# Editing a nanobody against a glutaredoxin domain protein

The target is a glutaredoxin domain-containing protein from Verrucomicrobiota.

Target sequence: MRLVSMTPILYVKMGCPYCKAATDYLDERGIGYEKVDVRGSDSGMKKLQDLSGQTKTPTMDWNGEVLADFGTDELEEFLKDKVAA

Starting nanobody, numbered sequentially along the chain: QVQLVESGGSLVQPGGSLRLSCAASGRTSSINAMGWFRQAPGKEREFVAAITSILGTINYADSAKGRFTLSRDNTKNTVYLQMNSLKPDDTAVYYCAALKVYTRNTENVPYDYWGQGTQVTVSS

Backbone model:
Amino acid sequence: MRLVSMTPILYVKMGCPYCKAATDYLDERGIGYEKVDVRGSDSGMKKLQDLSGQTKTPTMDWNGEVLADFGTDELEEFLKDKVAA
Amino acid sequence: QVQLVESGGSLVQPGGSLRLSCAASGRTSSINAMGWFRQAPGKEREFVAAITSILGTINYADSAKGRFTLSRDNTKNTVYLQMNSLKPDDTAVYYCAALKVYTRNTENVPYDYWGQGTQVTVSS
């Protein structure tokens, strides 16, 4: 039996070009996510640090699998077996 | 649990070459980057090089660029560090390390798994 995936969480800093690239990539493909702007959230920044060991963005938590400090090439490869599932 | 086993550390002359190997075993599917750190006596451990699992991107510390080459076998469970043009300043214990987290930048993050280290000594 397959569990329904929770909505992925994307940690961003507003104005970050790599973050815009990540959201554009996800939006264009209709992939849902929750966006957390870590500059506006102390708890969001702490969660980012706890998950990745760093403060870099974009960072995505995909049901417990963490992709940190990534570009769209990494995102595309990471998602191949997750979106298809 | 992942185990990392280094080999290849030796005494070499300045200008010489040496190839280090690190073999991973256990739950190796959880590894998302592998690489090398080194620690000279009285100094902090420093990043040397690492390769990511997703795209195979290799990052090198400035001190390694041009002289060291990181590579990976077809199974992705063994990494190699080819060290050329060795200098006395390269003398250190070299540690293999592995990350569970996917990340493009492998240099300034805490690593999850560590080997026991292998000694490299560059002396005439």

Every structure and binding outcome here is predicted by computation, and none is measured.

## I54->W and N105->K

Problem: With the starting nanobody as the reference, what do I54->W in CDR2 and N105->K in CDR3 do?

Solution: Predicted affinity decreases. In the reference, I54 rests against the target's E74, E77 and F78, and N105 against its D69. The candidate has no reliable pose. Tryptophan may be too bulky here, but the lysine could also be responsible.

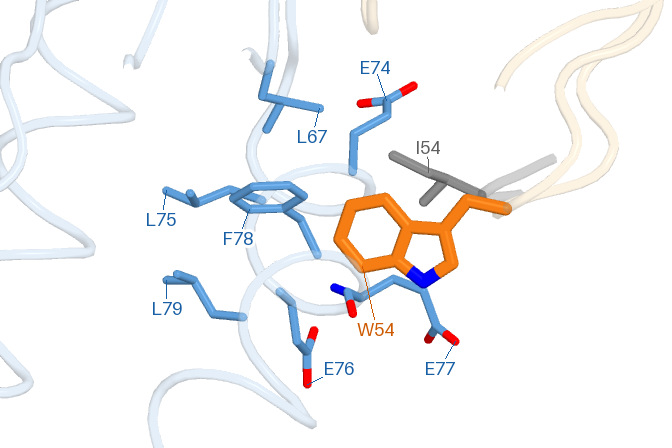
I54->W overlaid on the reference pose near target E74, E77 and F78, with the old side chain gray, the new one orange and target residues blue. Only one of the repeated predictions is pictured each time, with dashes for its possible hydrogen bonds; the text counts only contacts that most of the models share.

## R104->N

Problem: How does the smaller, neutral side chain of R104->N fare in CDR3?

Solution: Computed binding goes up, and this candidate becomes the reference. Arginine lies against the target's Y18, D69, F70 and E74, with a salt bridge to D69. Asparagine gives these up, keeps the hydrogen bonds to D69's backbone and adds one to E74. The binder's N105 also reaches target K56. These new contacts may offset the lost charge pair.

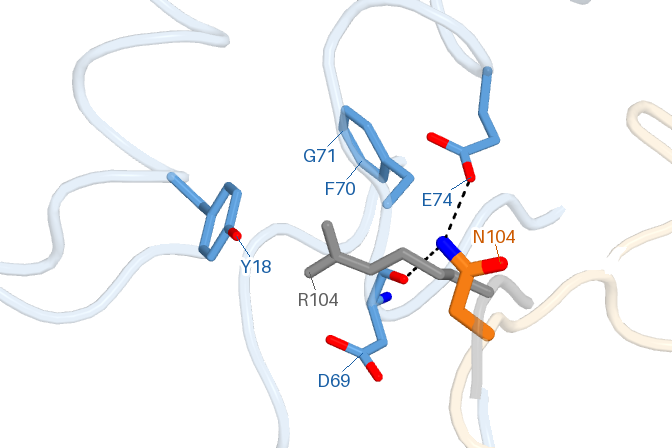
R104->N beside target Y18, D69, F70 and E74.

## A33->V and Y102->G

Problem: What follows from pairing A33->V in CDR1 with Y102->G in CDR3?

Solution: The pair is predicted to be severely damaging. A33 has no lasting target contact, whereas Y102 forms backbone hydrogen bonds with target V66 and A68 and leans on L67 and E74. No dependable pose remains. Glycine removes the ring and loosens the backbone, a likely cause, though the edits are not separated.

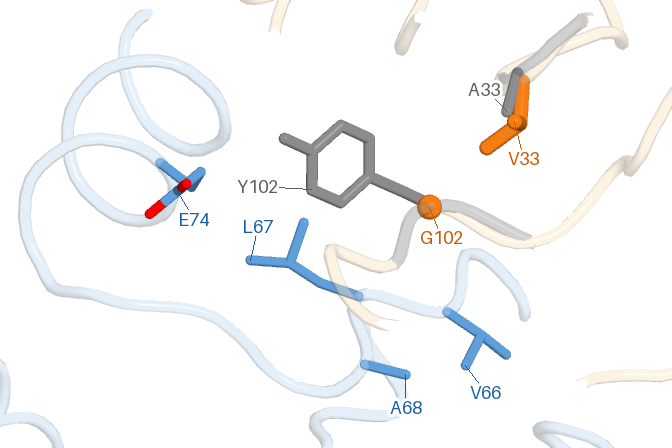
Y102->G and A33->V overlaid on the reference pose, with target V66, L67, A68 and E74.

## L55->G and T103->S

Problem: What happens when L55->G and T103->S shorten side chains in CDR2 and CDR3?

Solution: Predicted affinity decreases sharply. The reference's L55 sits on the target helix at D73 and E74, while T103 hydrogen-bonds to target Q54 and touches A68. Serine retains a hydroxyl, but both edits remove nonpolar surface, which may be why the candidate's placement is uncertain.

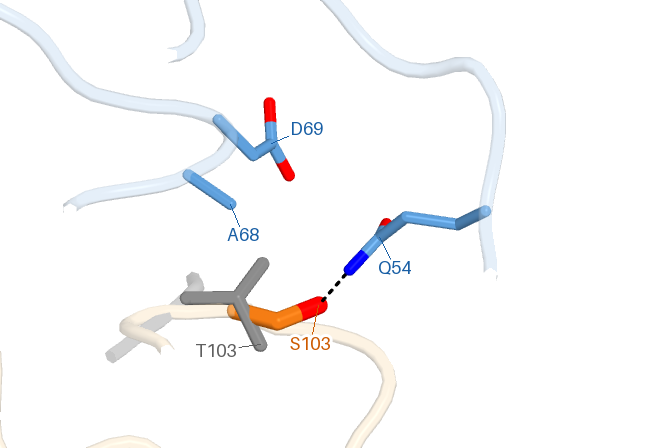
T103->S with target Q54, A68 and D69.

## L55->R and T103->D

Problem: How do charges at the same positions, L55->R and T103->D, compare?

Solution: Computed binding goes far down, leaving no trustworthy pose. Arginine might seem to complement the target's acidic D73 and E74, which L55 touches. Aspartate, though, replaces the threonine on target Q54 and A68 with a negative charge near D69. Either edit could be at fault.

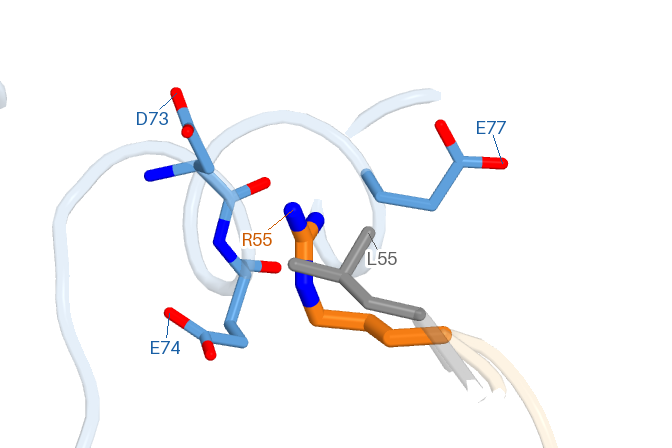
L55->R overlaid on the reference pose, facing target D73, E74 and E77.

## I54->V and T103->Y

Problem: What is the effect of I54->V in CDR2 together with T103->Y in CDR3?

Solution: These edits are predicted to be highly damaging, and the complex cannot be modelled with confidence. Valine has less reach than isoleucine toward target E74, E77 and F78. Tyrosine may crowd the spot where threonine meets target Q54 and A68.

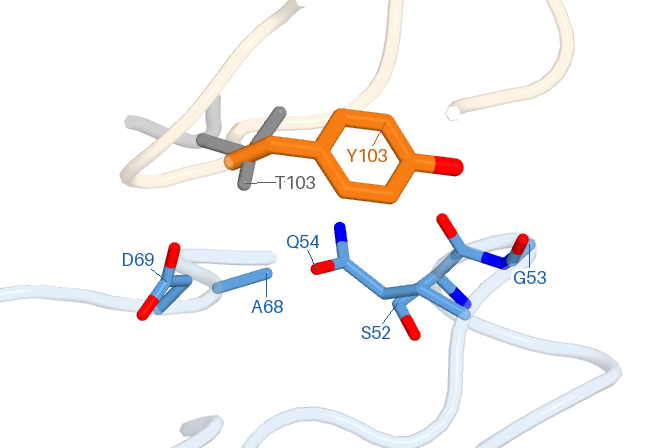
T103->Y overlaid on the reference pose among target S52, Q54, A68 and D69.

## A33->V and N104->R

Problem: What does A33->V in CDR1 do alongside N104->R, which restores the CDR3 arginine?

Solution: Predicted affinity increases greatly, making this the new reference. In place of asparagine's hydrogen bonds to target D69 and E74, arginine lies along D69, F70 and E74. Its salt bridge now goes to E74.

This candidate differs from the starting nanobody only by A33->V, so the advance over the start traces to valine. Like alanine, it makes no persistent target contact. It may support the binding loops from behind, but the contacts do not show how.

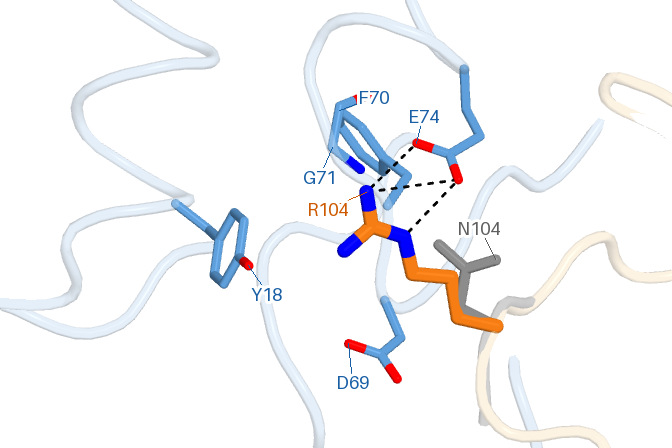
N104->R beside target D69, F70 and E74.

## I54->K

Problem: How does a positive charge in CDR2, from I54->K, affect the design?

Solution: Computed binding drops steeply. Isoleucine covers target E74, E77 and F78, while lysine retains only E77. Elsewhere, the binder's V101 loses target S52 and Y102 loses a hydrogen bond to E74, although N105 gains contact with D69. Despite the nearby acids, this site appears to favor nonpolar contact with F78 and the glutamates' carbon chains.

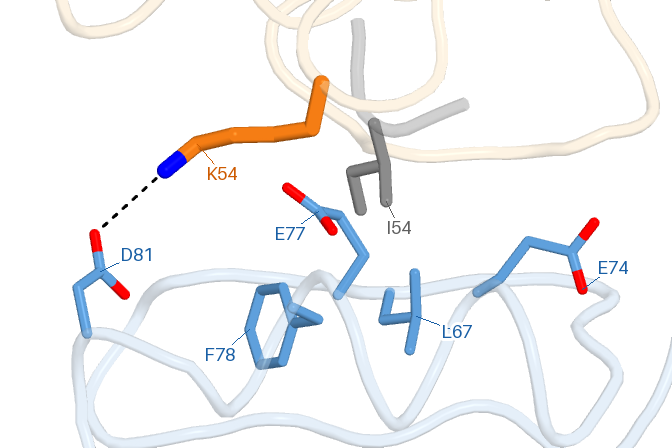
I54->K with target E74, E77 and F78.

## L55->F and Y102->W

Problem: What comes of L55->F in CDR2 and Y102->W in CDR3?

Solution: The combination is predicted to be advantageous and takes over as the reference. Phenylalanine keeps leucine's contacts with target D73 and E74 and extends to E77. Tryptophan preserves the backbone bonds to V66 and A68 and the packing against L67 and E74, and adds F70.

Tyrosine's hydrogen bond to E74 disappears, as does the packing of binder R104 against it. Broader ring surfaces plausibly compensate, though neither edit can claim the gain alone.

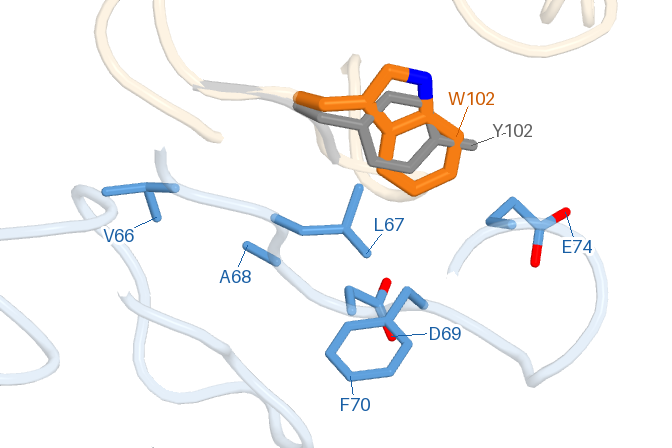
Y102->W beside target V66, L67, A68, F70 and E74.

## W102->Q

Problem: How does the polar amide of W102->Q perform in CDR3?

Solution: There is a large decrease in predicted affinity. Glutamine maintains the backbone bonds to target V66 and A68 and still touches L67, but loses F70 and E74. Binder R104 picks up packing on both, and T103 gains a bond to A68's backbone. Backbone pairing seems insufficient without an aromatic ring over this patch.

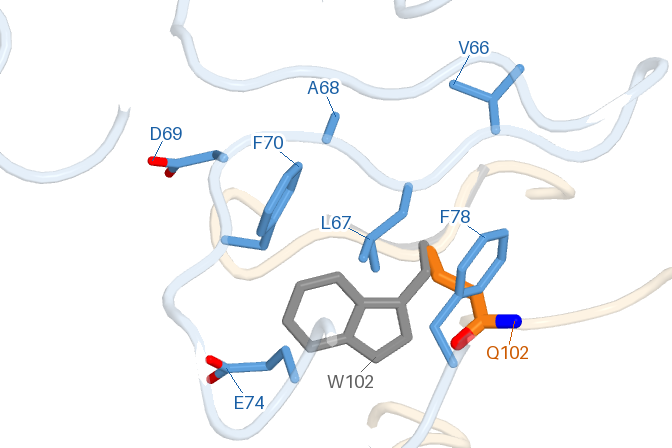
W102->Q with target V66, L67, A68, F70 and E74.

## R104->T and V109->L

Problem: What do two CDR3 edits, R104->T and V109->L, do together?

Solution: They are predicted to be very damaging, and no credible pose emerges. R104 contacts target D69 and forms a salt bridge with E74, which threonine cannot reproduce. Leucine also changes the shape that V109 presents to target Q54, so the cause is unresolved.

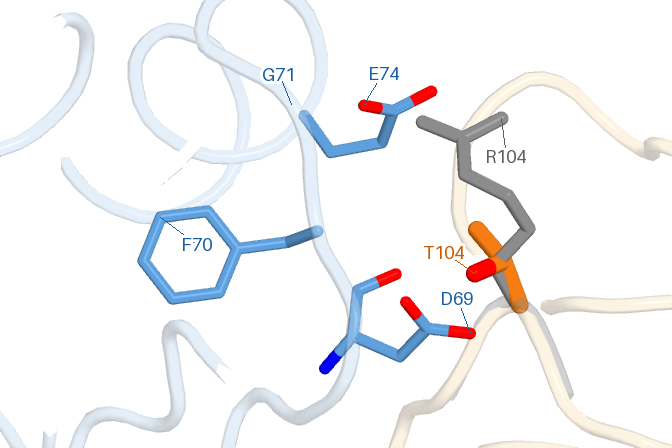
R104->T overlaid on the reference pose near target D69, F70 and E74.

## V109->Q and P110->H

Problem: How do the adjacent CDR3 edits V109->Q and P110->H turn out?

Solution: Computed binding goes down substantially. V109 and P110 rest on the target loop at Q54 and G53, respectively. Glutamine only grazes S52, G53 and Q54, and histidine holds no lasting contact. Compact nonpolar residues seem to fit this loop more closely.

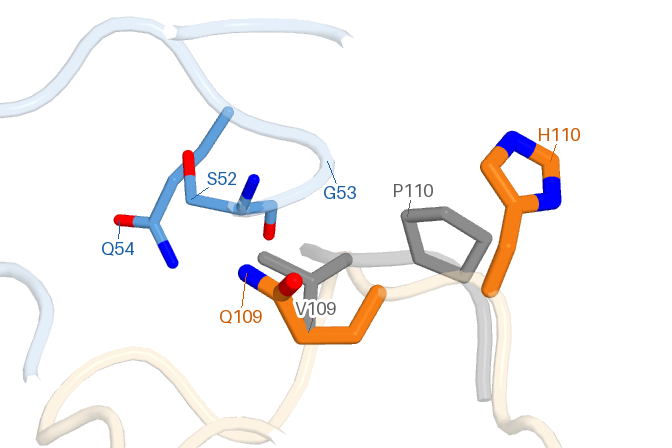
V109->Q and P110->H by target S52, G53 and Q54.

## T103->H

Problem: What changes with T103->H in CDR3?

Solution: Predicted affinity falls markedly, and the pose becomes unreliable. Histidine can form hydrogen bonds, but its ring may not fit where threonine bonds to target Q54 and nestles against A68. This single edit shows that position 103 is sensitive in its own right.

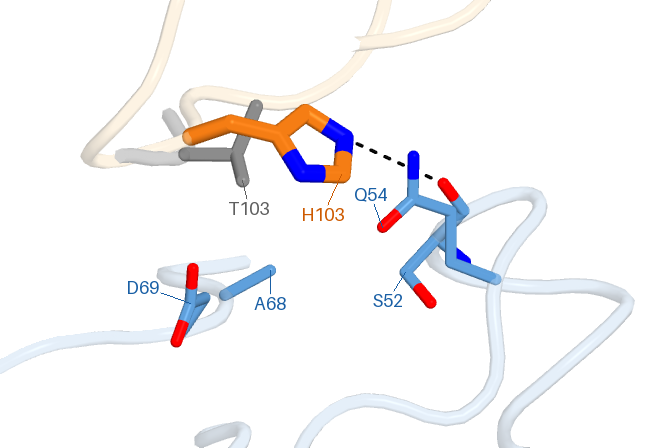
T103->H among target S52, Q54, A68 and D69.

## P110->V

Problem: What results from P110->V, a swap between small nonpolar residues in CDR3?

Solution: The edit is predicted to be damaging. Proline lies against target G53, and valine fails to sustain that contact. Since their sizes are similar, proline's ring shape or its restraint on the backbone probably matters.

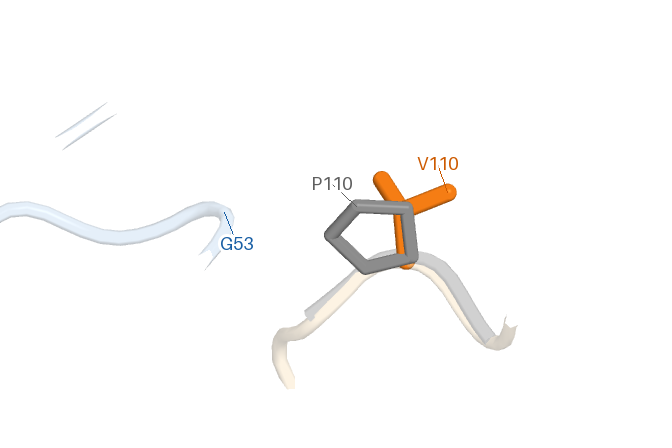
P110->V near target G53.

## I58->T and V101->M

Problem: Where do I58->T in CDR2 and V101->M in CDR3 take the design?

Solution: Computed binding goes up, and the candidate is adopted as the reference. Position 58 has no consistent target contact with either residue. Valine at 101 touches target V66, while the longer, flexible methionine spans V66 and S52. That reach is a plausible explanation, although threonine may contribute indirectly.

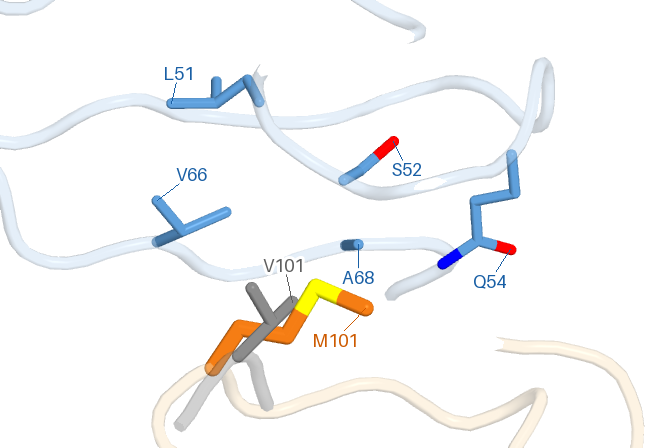
V101->M with target S52 and V66.

## I54->E and N108->R

Problem: What is the result of adding opposite charges through I54->E in CDR2 and N108->R in CDR3?

Solution: Predicted affinity decreases heavily, with no convincing pose. Glutamate replaces the isoleucine on target E74, E77 and F78, so it may both repel the acids and lose nonpolar contact. N108 only brushes target G53, and the effect of arginine there cannot be separated out.

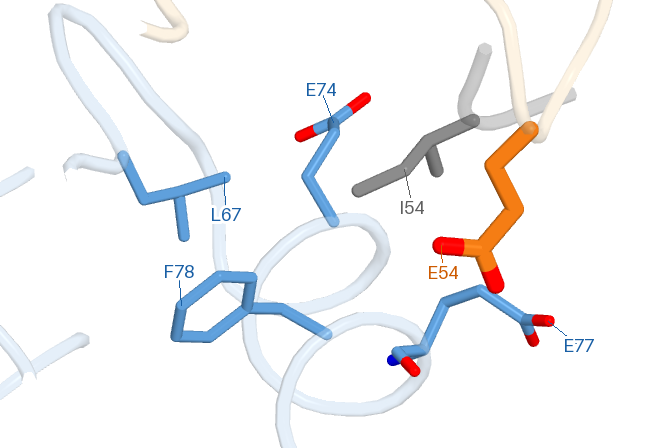
I54->E overlaid on the reference pose against target E74, E77 and F78.

## R104->S

Problem: How does the small hydroxyl side chain of R104->S behave in CDR3?

Solution: It is predicted to be strongly damaging, and the binder's position is left uncertain. R104 contacts target D69, makes a backbone hydrogen bond to A68 and pairs with the charge of E74. Serine is probably too short to reach E74, which even the neutral asparagine manages in an earlier reference.

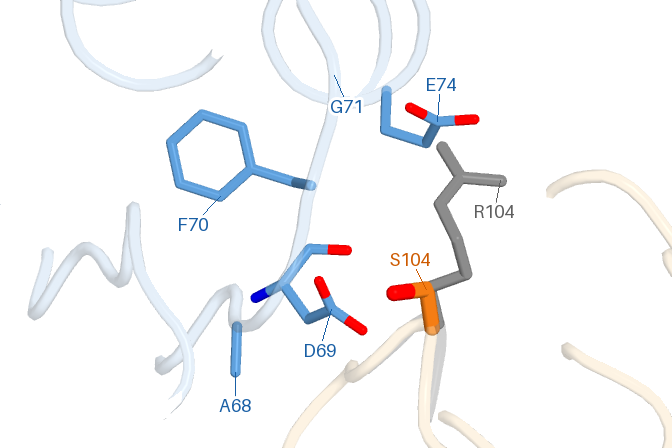
R104->S overlaid on the reference pose near target A68, D69 and E74.

## F55->N and V109->Q

Problem: What happens with amides at two sites, F55->N in CDR2 and V109->Q in CDR3?

Solution: Computed binding declines sharply, and no pose is well supported. F55 spreads across target D73, E74 and E77, and V109 meets Q54. Both edits exchange nonpolar surface for polar groups, which may weaken either contact.

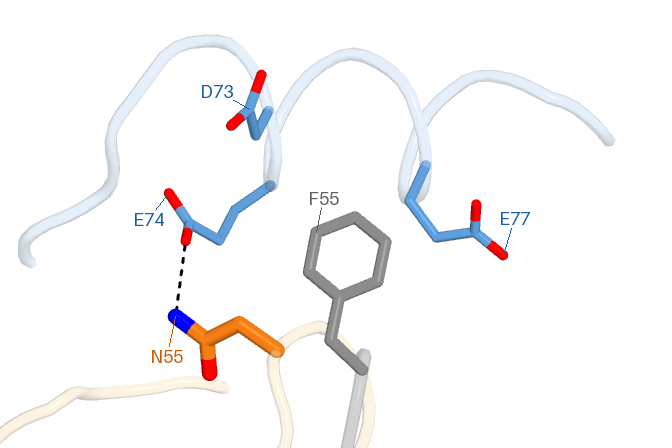
F55->N facing target D73, E74 and E77.

## The resulting design

The best design overall carries A33->V, L55->F, I58->T, V101->M and Y102->W. Its predicted binding is far better than the starting nanobody's, and its interface is modelled with confidence.

Final sequence: QVQLVESGGSLVQPGGSLRLSCAASGRTSSINVMGWFRQAPGKEREFVAAITSIFGTTNYADSAKGRFTLSRDNTKNTVYLQMNSLKPDDTAVYYCAALKMWTRNTENVPYDYWGQGTQVTVSS

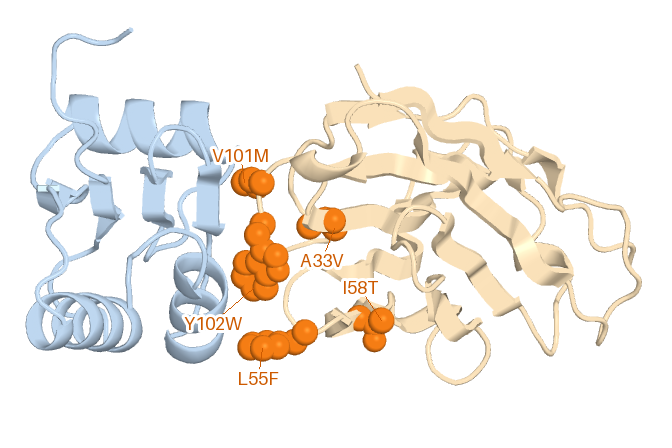
The whole final complex, with the target pale blue, the binder pale orange and side chains that differ from the start as orange spheres.

## What this target wants from a binder

Against the target helix bearing D73, E74, E77 and F78, the predictions favor hydrophobic CDR2 side chains: isoleucine at 54 and phenylalanine at 55. The helix is acidic, yet no candidate placing a positive charge at either position improves.

In CDR3, they favor a large aromatic at 102, covering target L67, F70 and E74 while its backbone pairs with the strand at V66 and A68. Around it, the preferred residues are methionine at 101 to reach S52 and V66, threonine at 103 to bond to Q54, and a polar side chain at 104 that reaches E74, here arginine. The binder's N105 adds contacts with target Q54, K56 and D69, while compact V109 and rigid P110 meet Q54 and G53. Valine is favored at 33 even without a direct contact.

The clearest things to avoid, each predicted to hurt on its own, are lysine at 54, glutamine at 102, histidine at 103, serine at 104 and valine at 110. Evidence against small or polar residues at 55, and against larger ones at 109, is less certain because it comes only from paired edits.